The target is the nitrite reductase small subunit NirD: MSHPHHPETWTAVCTVRDIVPNTGVCALVDDKQVAVFRIGRGDEVYAIDNFDPNSQAAVLSRGLVGNLGERLVVASPIYKHHFDLRTGECLEAPEQSVSAYAARVYDGKVWIAAGVAVSEAEEELAA

The starting design is a 63-residue minibinder: MEFKYYSEEEQKLIKEVYKEFFEKDDGKLSEIAEKFLKELKDFENKEDAEDIKYNIERLFLNQ

Predicted complex (target, then binder):
């Protein structure tokens, strides 16, 4: 199931069409709740932790996607903090940032590399 | 906040949702949701209306 050039740490979580444009879904990857976002109607996807440390609730996949300048963000539905979808940075409180994970669309499926966060550099070398 | 990846109809509605939900005036969430669901009936693109309905409902159901 994984692409031959990808490490075994990649998990297929759904088809890209399972994600309504400009929304997120929660996927369980390596026992972590990951918020997976689809931007627009194409194959642009991003993944961050689903847990919002500001509210202590796993809600980020249900947040509102938009832009703050050049940053692509999700606004948390609880305390309204904005998280950068590429980096996981919480813009209002950087000390409350979350992790971002590699996310790709391949063969119509969304693949997440959340199981070995420290291995993203190794994954790029293997490509 | 901008909504560059949304259609024009979606942007018009979601900007109002952002204002009402994220800048709350202490209104009841069910009444706010009903307001926006009524506005969806006027959408020209039915698929966009269903997508944005899903998006909006998740904001209120998570409260």
């Amino acid at each position: 199931m994984s692409h031959p050039h990808h490490p075994e740490t990649w998990t297929a979580v759904c088809t890209v069409r399972d994600i309504v444009p400009n929304t997120g879904v929660c996927a369980l990857v390596d026992d972590k709740q990951v918020a997976v976002f689809r931007i627009g109607r194409g194959d642009e996807v991003y993944a961050i932790d689903n847990f919002d440390p500001n509210s202590q609730a796993a809600v980020l996949s249900r947040g509102l996607v938009g832009n703050l300048g050049e940053r692509l963000v999700v606004a948390s539905p609880i305390y309204k903090h904005h998280f950068d979808l590429r980096t996981g940075e919480c813009l209002e409180a950087p000390e409350q940032s979350v992790s971002a994970y590699a996310a790709r669309v391949y063969d119509g499926k969304v693949w997440i590399a959340a199981g070995v966060a420290v291995s993203e550099a190794e994954e790029e070398l293997a490509a | 906040m901008e909504f560059k990846y949304y259609s024009e109809e979606e942007q018009k509605l979601i900007k109002e949702v952002y204002k009402e939900f994220f800048e709350k005036d202490d209104g009841k969430l069910s009444e706010i949701a009903e307001k926006f669901l009524k506005e969806l009936k006027d959408f020209e693109n039915k698929e966009d209306a269903e997508d944005i309905k899903y998006n909006i409902e998740r904001l209120f159901l998570n409260q």

All structures and binding effects described here are predicted by computation, not measured in a laboratory.

The first design changes the binder's Arg58 to Gln, in helix 3, and ranks far worse than the starting baseline. Arg58 hydrogen-bonds to the backbone of target Gly24 and Ser61 and rests against target Arg62. With glutamine, the binder cannot be placed reliably, which suggests that the site needs arginine's reach and hydrogen-bond donors. Arg58 stays.

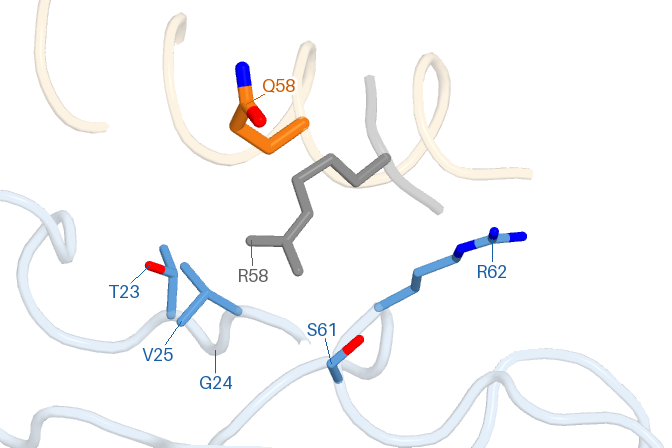
Arg58 to Gln, with the old side chain in gray, the new one in orange, and target residues including Gly24, Ser61 and Arg62 in blue. Each close-up shows one of several predicted models, with close polar atoms joined by dashes; the text follows the consensus of the predictions, so the two can differ.

Changing Tyr54 to His, a turn earlier in the same helix, is predicted to be strongly damaging. The tyrosine lies across target Val20 and Thr23, whereas histidine reaches only Val20. The smaller, more polar ring probably covers this patch less well, and the baseline keeps its tyrosine.

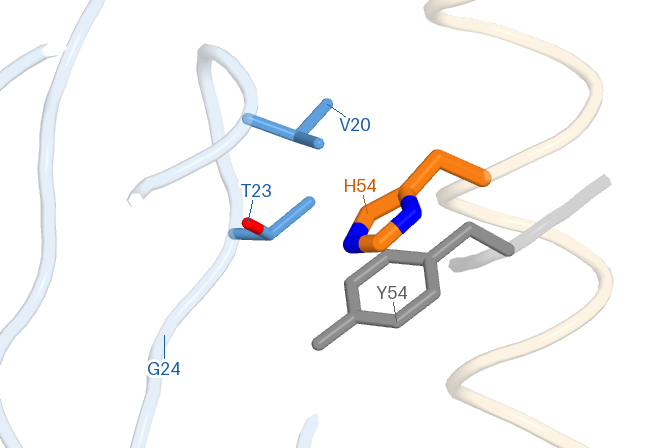
Tyr54 to His beside target Val20, Thr23 and Gly24.

With Ile14 to Leu, in the binder's helix 1, the modelled interface improves. Both isomers sit against target Leu64, and elsewhere binder Asn55 loses its hydrogen bond to the backbone of target Asn22. The contacts therefore do not explain the gain, though leucine may fit more comfortably in a helix. This design becomes the baseline.

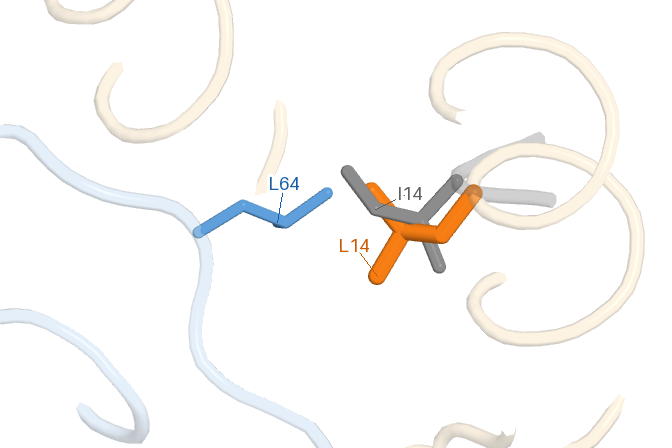
Ile14 to Leu next to target Leu64.

Glu47 to Ser, in helix 3, ranks far worse and is dropped. In the new baseline, Glu47 forms a salt bridge with target Arg41, which the short, uncharged serine only grazes. Binder Tyr6 and Asn62 gain hydrogen bonds elsewhere, but these apparently cannot make up for the missing charge pair.

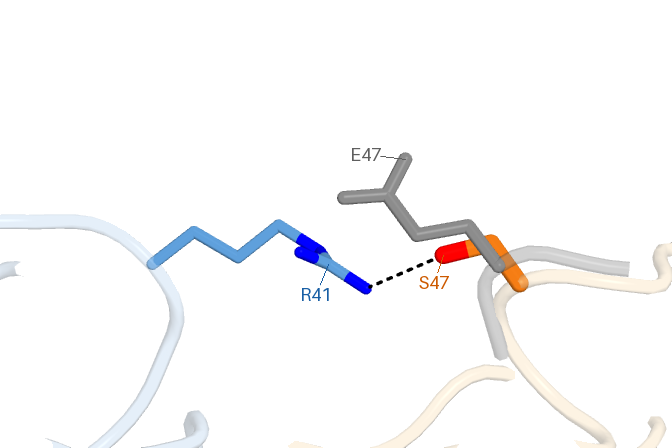
Glu47 to Ser with target Arg41.

In the binder's C-terminal loop, Leu61 to Asp is predicted to be neutral. Leucine's packing against target Arg62 disappears, while the hydrogen bond from the binder's backbone to that residue survives. The side chain seems to matter little here, and the baseline is unchanged.

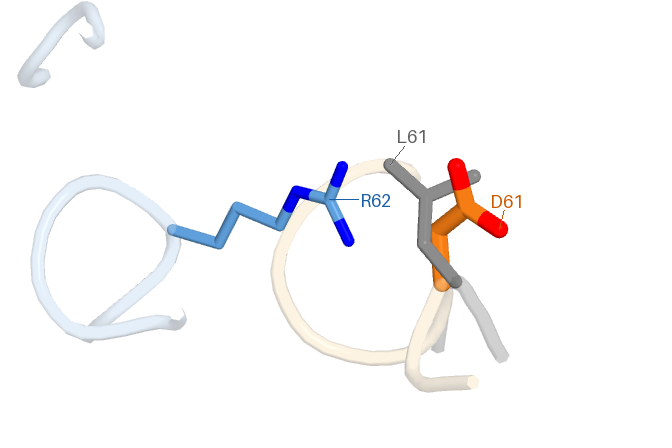
Leu61 to Asp alongside target Arg62.

At the binder's N-terminus, changing Met1 to Phe ranks worse. Methionine lies against target Gly66, Leu68 and Val73, and phenylalanine extends that footprint to Val65 and His82. However, binder Phe3 loses contact with target Gly66, as does binder Leu59 with target Leu64. The rigid ring may be accommodated at the expense of packing elsewhere, and Met1 is retained.

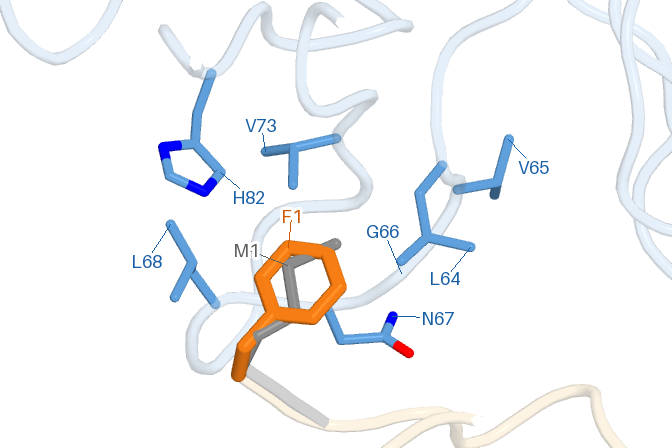
Met1 to Phe among target Val65, Gly66, Leu68, Val73 and His82.

One residue along, Glu2 to Met is predicted to be tolerated, without displacing the baseline. Either residue makes the same backbone-to-backbone hydrogen bond with target Asn67, which needs no particular side chain. New hydrogen bonds from binder Phe3 to target Asn67 and from binder Tyr6 to target Asn22 bring no evident advantage.

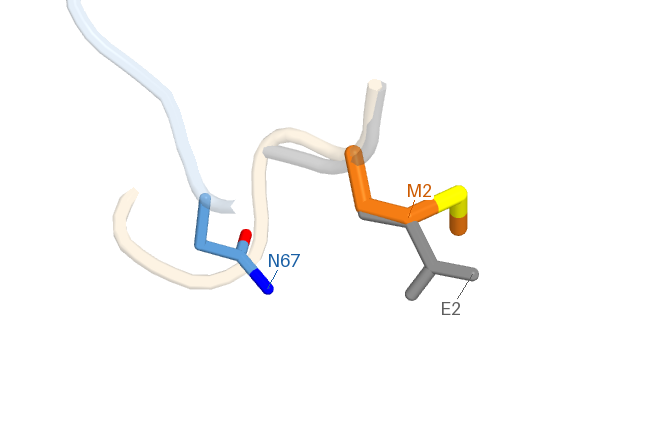
Glu2 to Met next to target Asn67.

The change of Glu47 to Leu, in helix 3, is predicted to be highly deleterious and is discarded. Leucine cannot form the glutamate's salt bridge with target Arg41, and no trustworthy arrangement of the complex emerges. Taken with the serine result, this points to a need for the negative charge.

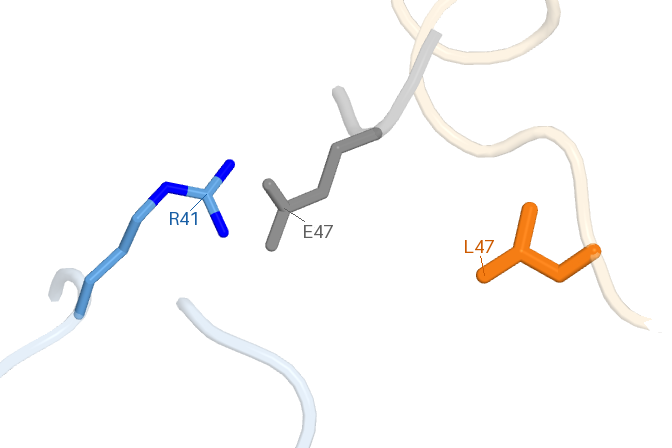
Glu47 to Leu, superimposed on the baseline's pose, with target Arg41.

When binder Asn55 is changed to His, also in helix 3, the modelled interface deteriorates sharply. Histidine keeps the contact with target Thr23 and adds one with Leu64, and binder Tyr6 gains a hydrogen bond to the backbone of target Asn22. Binder Arg58, however, no longer rests against target Arg62. The bulkier ring may disturb this neighbour, and Asn55 stays.

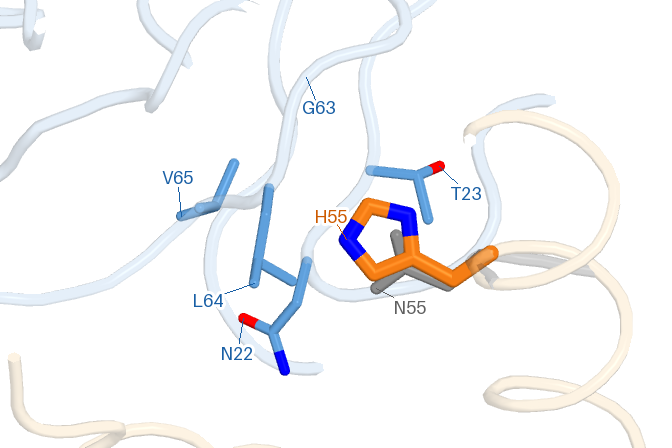
Asn55 to His near target Asn22, Thr23 and Leu64.

Back in the N-terminal loop, Glu2 to His ranks level with the baseline and is not adopted. The main-chain hydrogen bond with target Asn67 again persists. Glutamate, methionine and histidine all serve about equally, as expected if this position works through its backbone.

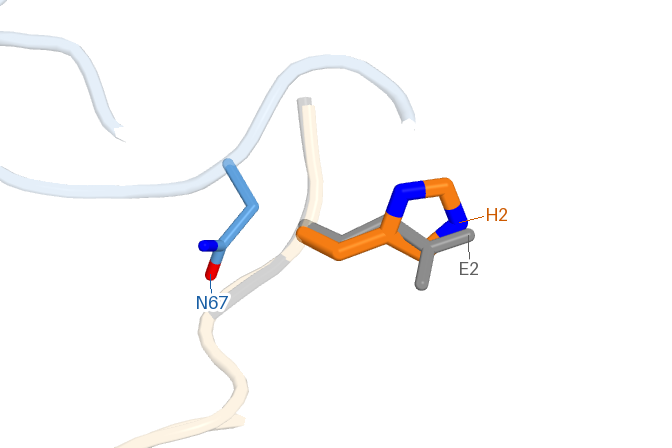
Glu2 to His beside target Asn67.

Leu29 to Pro, in the binder's helix 2, is predicted to be beneficial. Neither residue makes lasting contact with the target, so the interface offers no direct explanation. Proline restricts the backbone and could influence how the helices are arranged, but that is conjecture. The baseline now carries both Leu14 and Pro29.

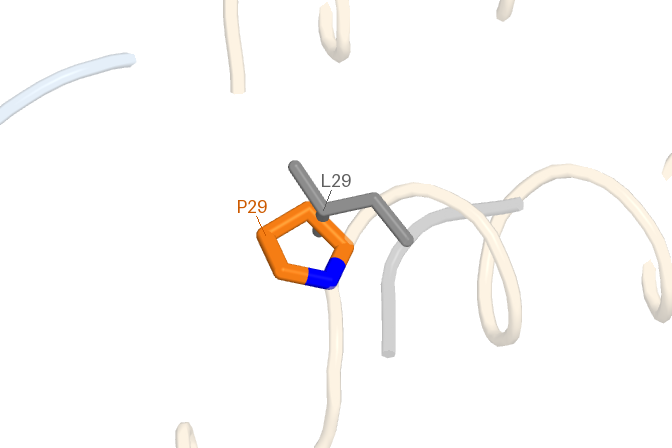
Leu29 to Pro, with no target residue close enough to be drawn.

Changing Tyr5 to Asn, in the N-terminal loop, is predicted to be neutral. Tyrosine touches target Ile39 and Leu72, while its backbone hydrogen-bonds to target Asn22. Asparagine keeps all but the Leu72 contact, suggesting that the aromatic ring is dispensable. With nothing gained, Tyr5 remains.

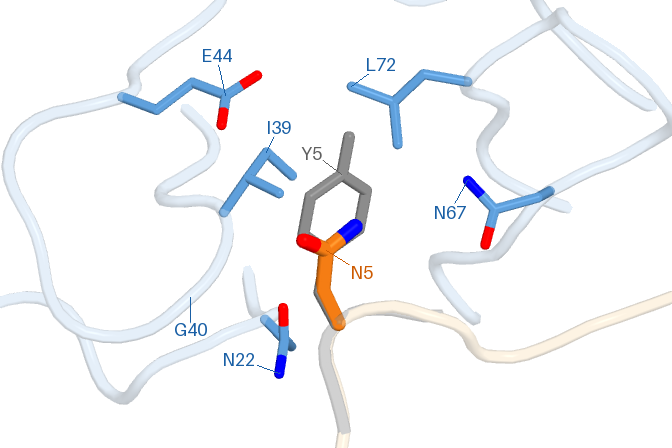
Tyr5 to Asn with target Asn22, Ile39 and Leu72.

The design with Phe22 changed to Glu, in helix 1, ranks far worse and is set aside. The phenyl ring nestles against target Leu64, Ala75 and Lys80, whereas glutamate finds no stable partner, even with that lysine nearby. Other contacts shift in both directions, and the losses include binder Leu14 against target Leu64 and binder Leu59 against target Pro77. This patch appears to want a hydrophobic group rather than a charge.

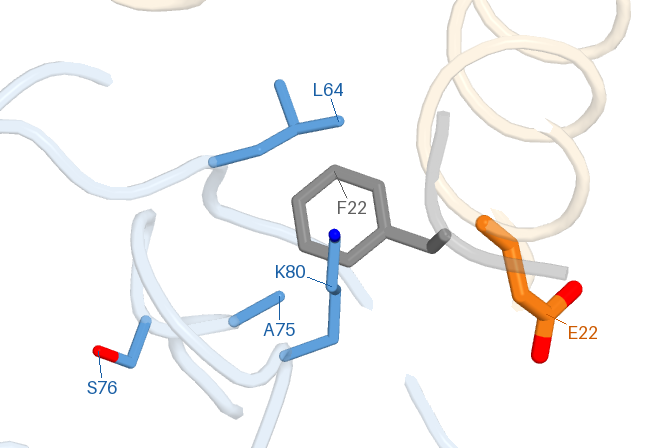
Phe22 to Glu near target Leu64, Ala75 and Lys80.

Next door in the binder, Phe21 to Tyr is predicted to be tolerated. Phenylalanine leans on target Pro77 and Lys80; tyrosine keeps the Lys80 contact and hydrogen-bonds to the Pro77 backbone, while binder Asp25 gains packing against Lys80. The new bond may merely repay the cost of taking a hydroxyl out of water. The baseline keeps Phe21.

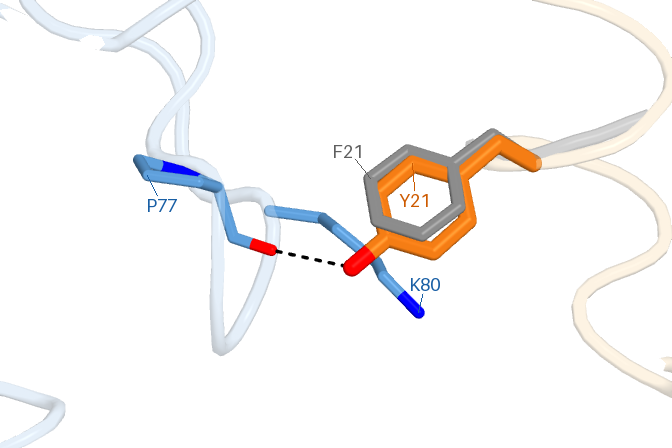
Phe21 to Tyr beside target Pro77 and Lys80.

With Met1 to Trp, the modelled interface deteriorates severely. In the current baseline, the N-terminal methionine contacts target Leu64, Gly66, Leu68 and Val73. Tryptophan adds target Val65, Ala75 and His82, but binder Leu14 parts from target Leu64. As with phenylalanine, a large ring touches more of the target yet seems to unsettle the rest of the binder, and the change is dropped.

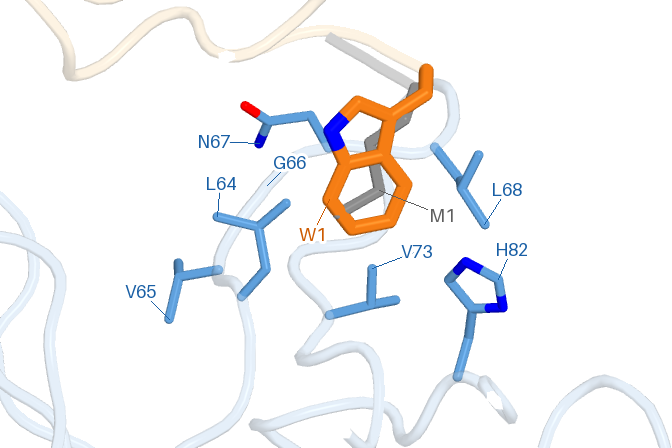
Met1 to Trp among target Leu64, Val65, Gly66, Leu68, Val73 and His82.

Arg58 to Phe, in helix 3, is predicted to be very damaging and is not kept. The ring cannot reproduce arginine's hydrogen bonds to the backbone of target Gly24 and Ser61, and it holds no persistent contact with target Arg62 or any other target residue. Binder Leu14, Asn55 and Leu59 also lose packing. Since neither glutamine's polarity nor phenylalanine's bulk suffices, the long side chain with its guanidinium tip is probably what counts.

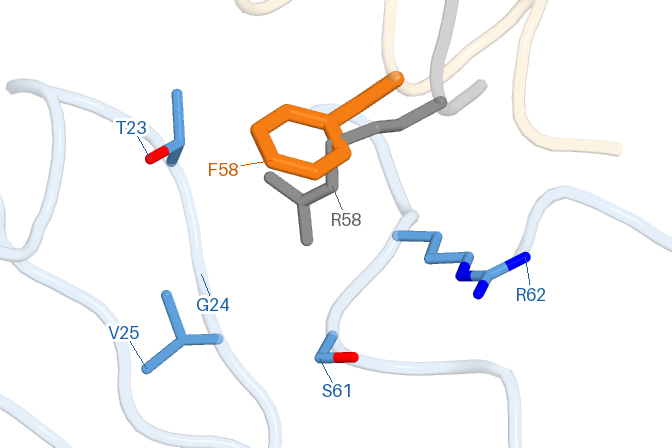
Arg58 to Phe with target Gly24, Ser61 and Arg62.

Changing Asp48 to Asn, earlier in that helix, ranks far worse. Aspartate forms a salt bridge with target Arg41, while the similarly sized but neutral amide hardly meets it. Binder Glu47 loses its own bridge to Arg41, and packing rearranges along helix 1. Because the shape changes so little, charge is the likely cause. Asp48 stays.

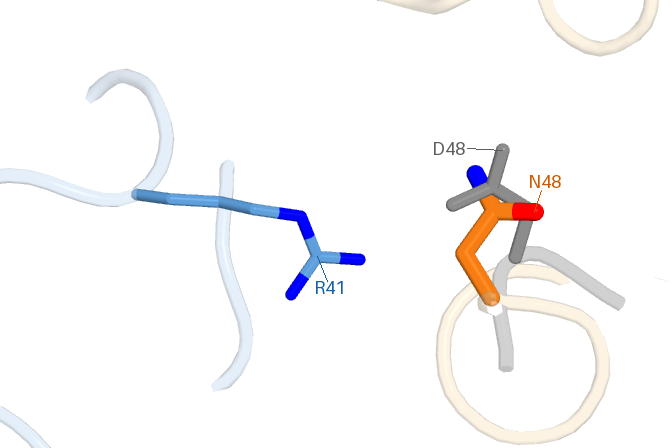
Asp48 to Asn next to target Arg41.

At the same position, Asp48 to Pro is predicted to be strongly deleterious, leaving the baseline as it is. The complex is too uncertain for its contacts to be read. Like asparagine, proline removes the charge that pairs with target Arg41, and it may also distort helix 3.

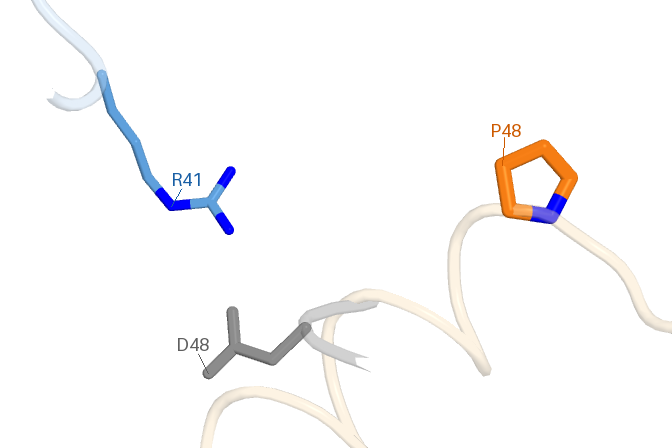
Asp48 to Pro, overlaid on the baseline's pose, with target Arg41.

Tyr6 to Ala, in the N-terminal loop, ranks far worse and is discarded. Tyrosine lies against target Asn22 and Val65 and hydrogen-bonds to the Val65 backbone; alanine keeps none of this. Binder Tyr5 takes over some of these contacts but gives up its backbone hydrogen bond to target Asn22, and binder Leu14 and Leu59 lose packing. The loop appears to rearrange around the vacancy without making up for it.

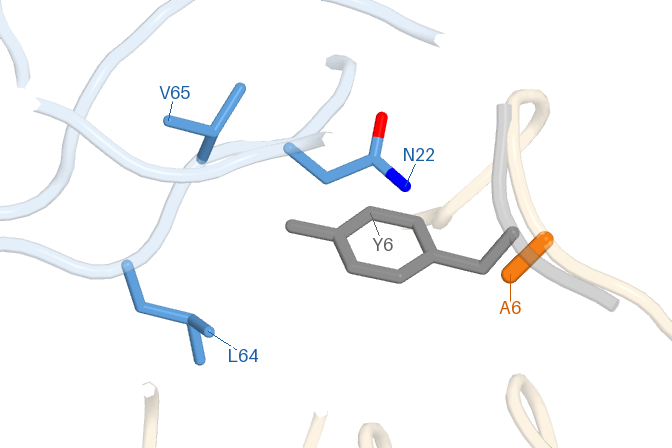
Tyr6 to Ala near target Asn22, Leu64 and Val65.

The best design overall carries Ile14 to Leu and Leu29 to Pro. It ranks far better than the start, and its interface is predicted with confidence.

Its sequence is: MEFKYYSEEEQKLLKEVYKEFFEKDDGKPSEIAEKFLKELKDFENKEDAEDIKYNIERLFLNQ

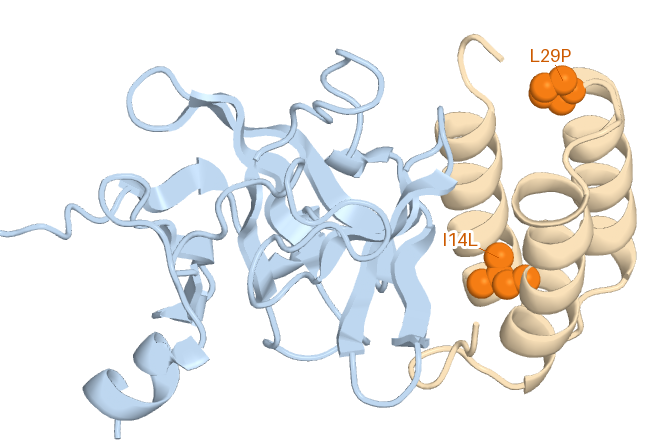
The final complex, with the target in pale blue, the binder in pale orange, and the binder's Leu14 and Pro29 side chains as orange spheres.

Against NirD, the predictions favor a binder whose helix 3 presents specific polar chemistry. Binder positions 47 and 48 should stay acidic, facing target Arg41 along with the untested Asp51. Position 58 favors arginine, which reaches the backbone of target Gly24 and Ser61. Between them, tyrosine at 54 and asparagine at 55 are each much preferred to histidine.

Around target Leu64, the predictions favor hydrophobic side chains from helix 1, with leucine at binder position 14 and phenylalanine at 22, while 21 accepts phenylalanine or tyrosine. In the binder's N-terminal loop, they favor tyrosine at 6, against target Asn22 and Val65, and a flexible methionine at 1. Proline at binder position 29 is predicted to be advantageous from outside the interface. Binder positions 2, 5 and 61, which hydrogen-bond through their backbones, tolerate the replacements tried.

The changes to avoid, on these predictions, are neutralizing the acids at binder positions 47 and 48, replacing Arg58, putting an acid at 22, trimming the tyrosines at 6 and 54, and adding rings at 1 or 55, where extra local contacts come with losses elsewhere.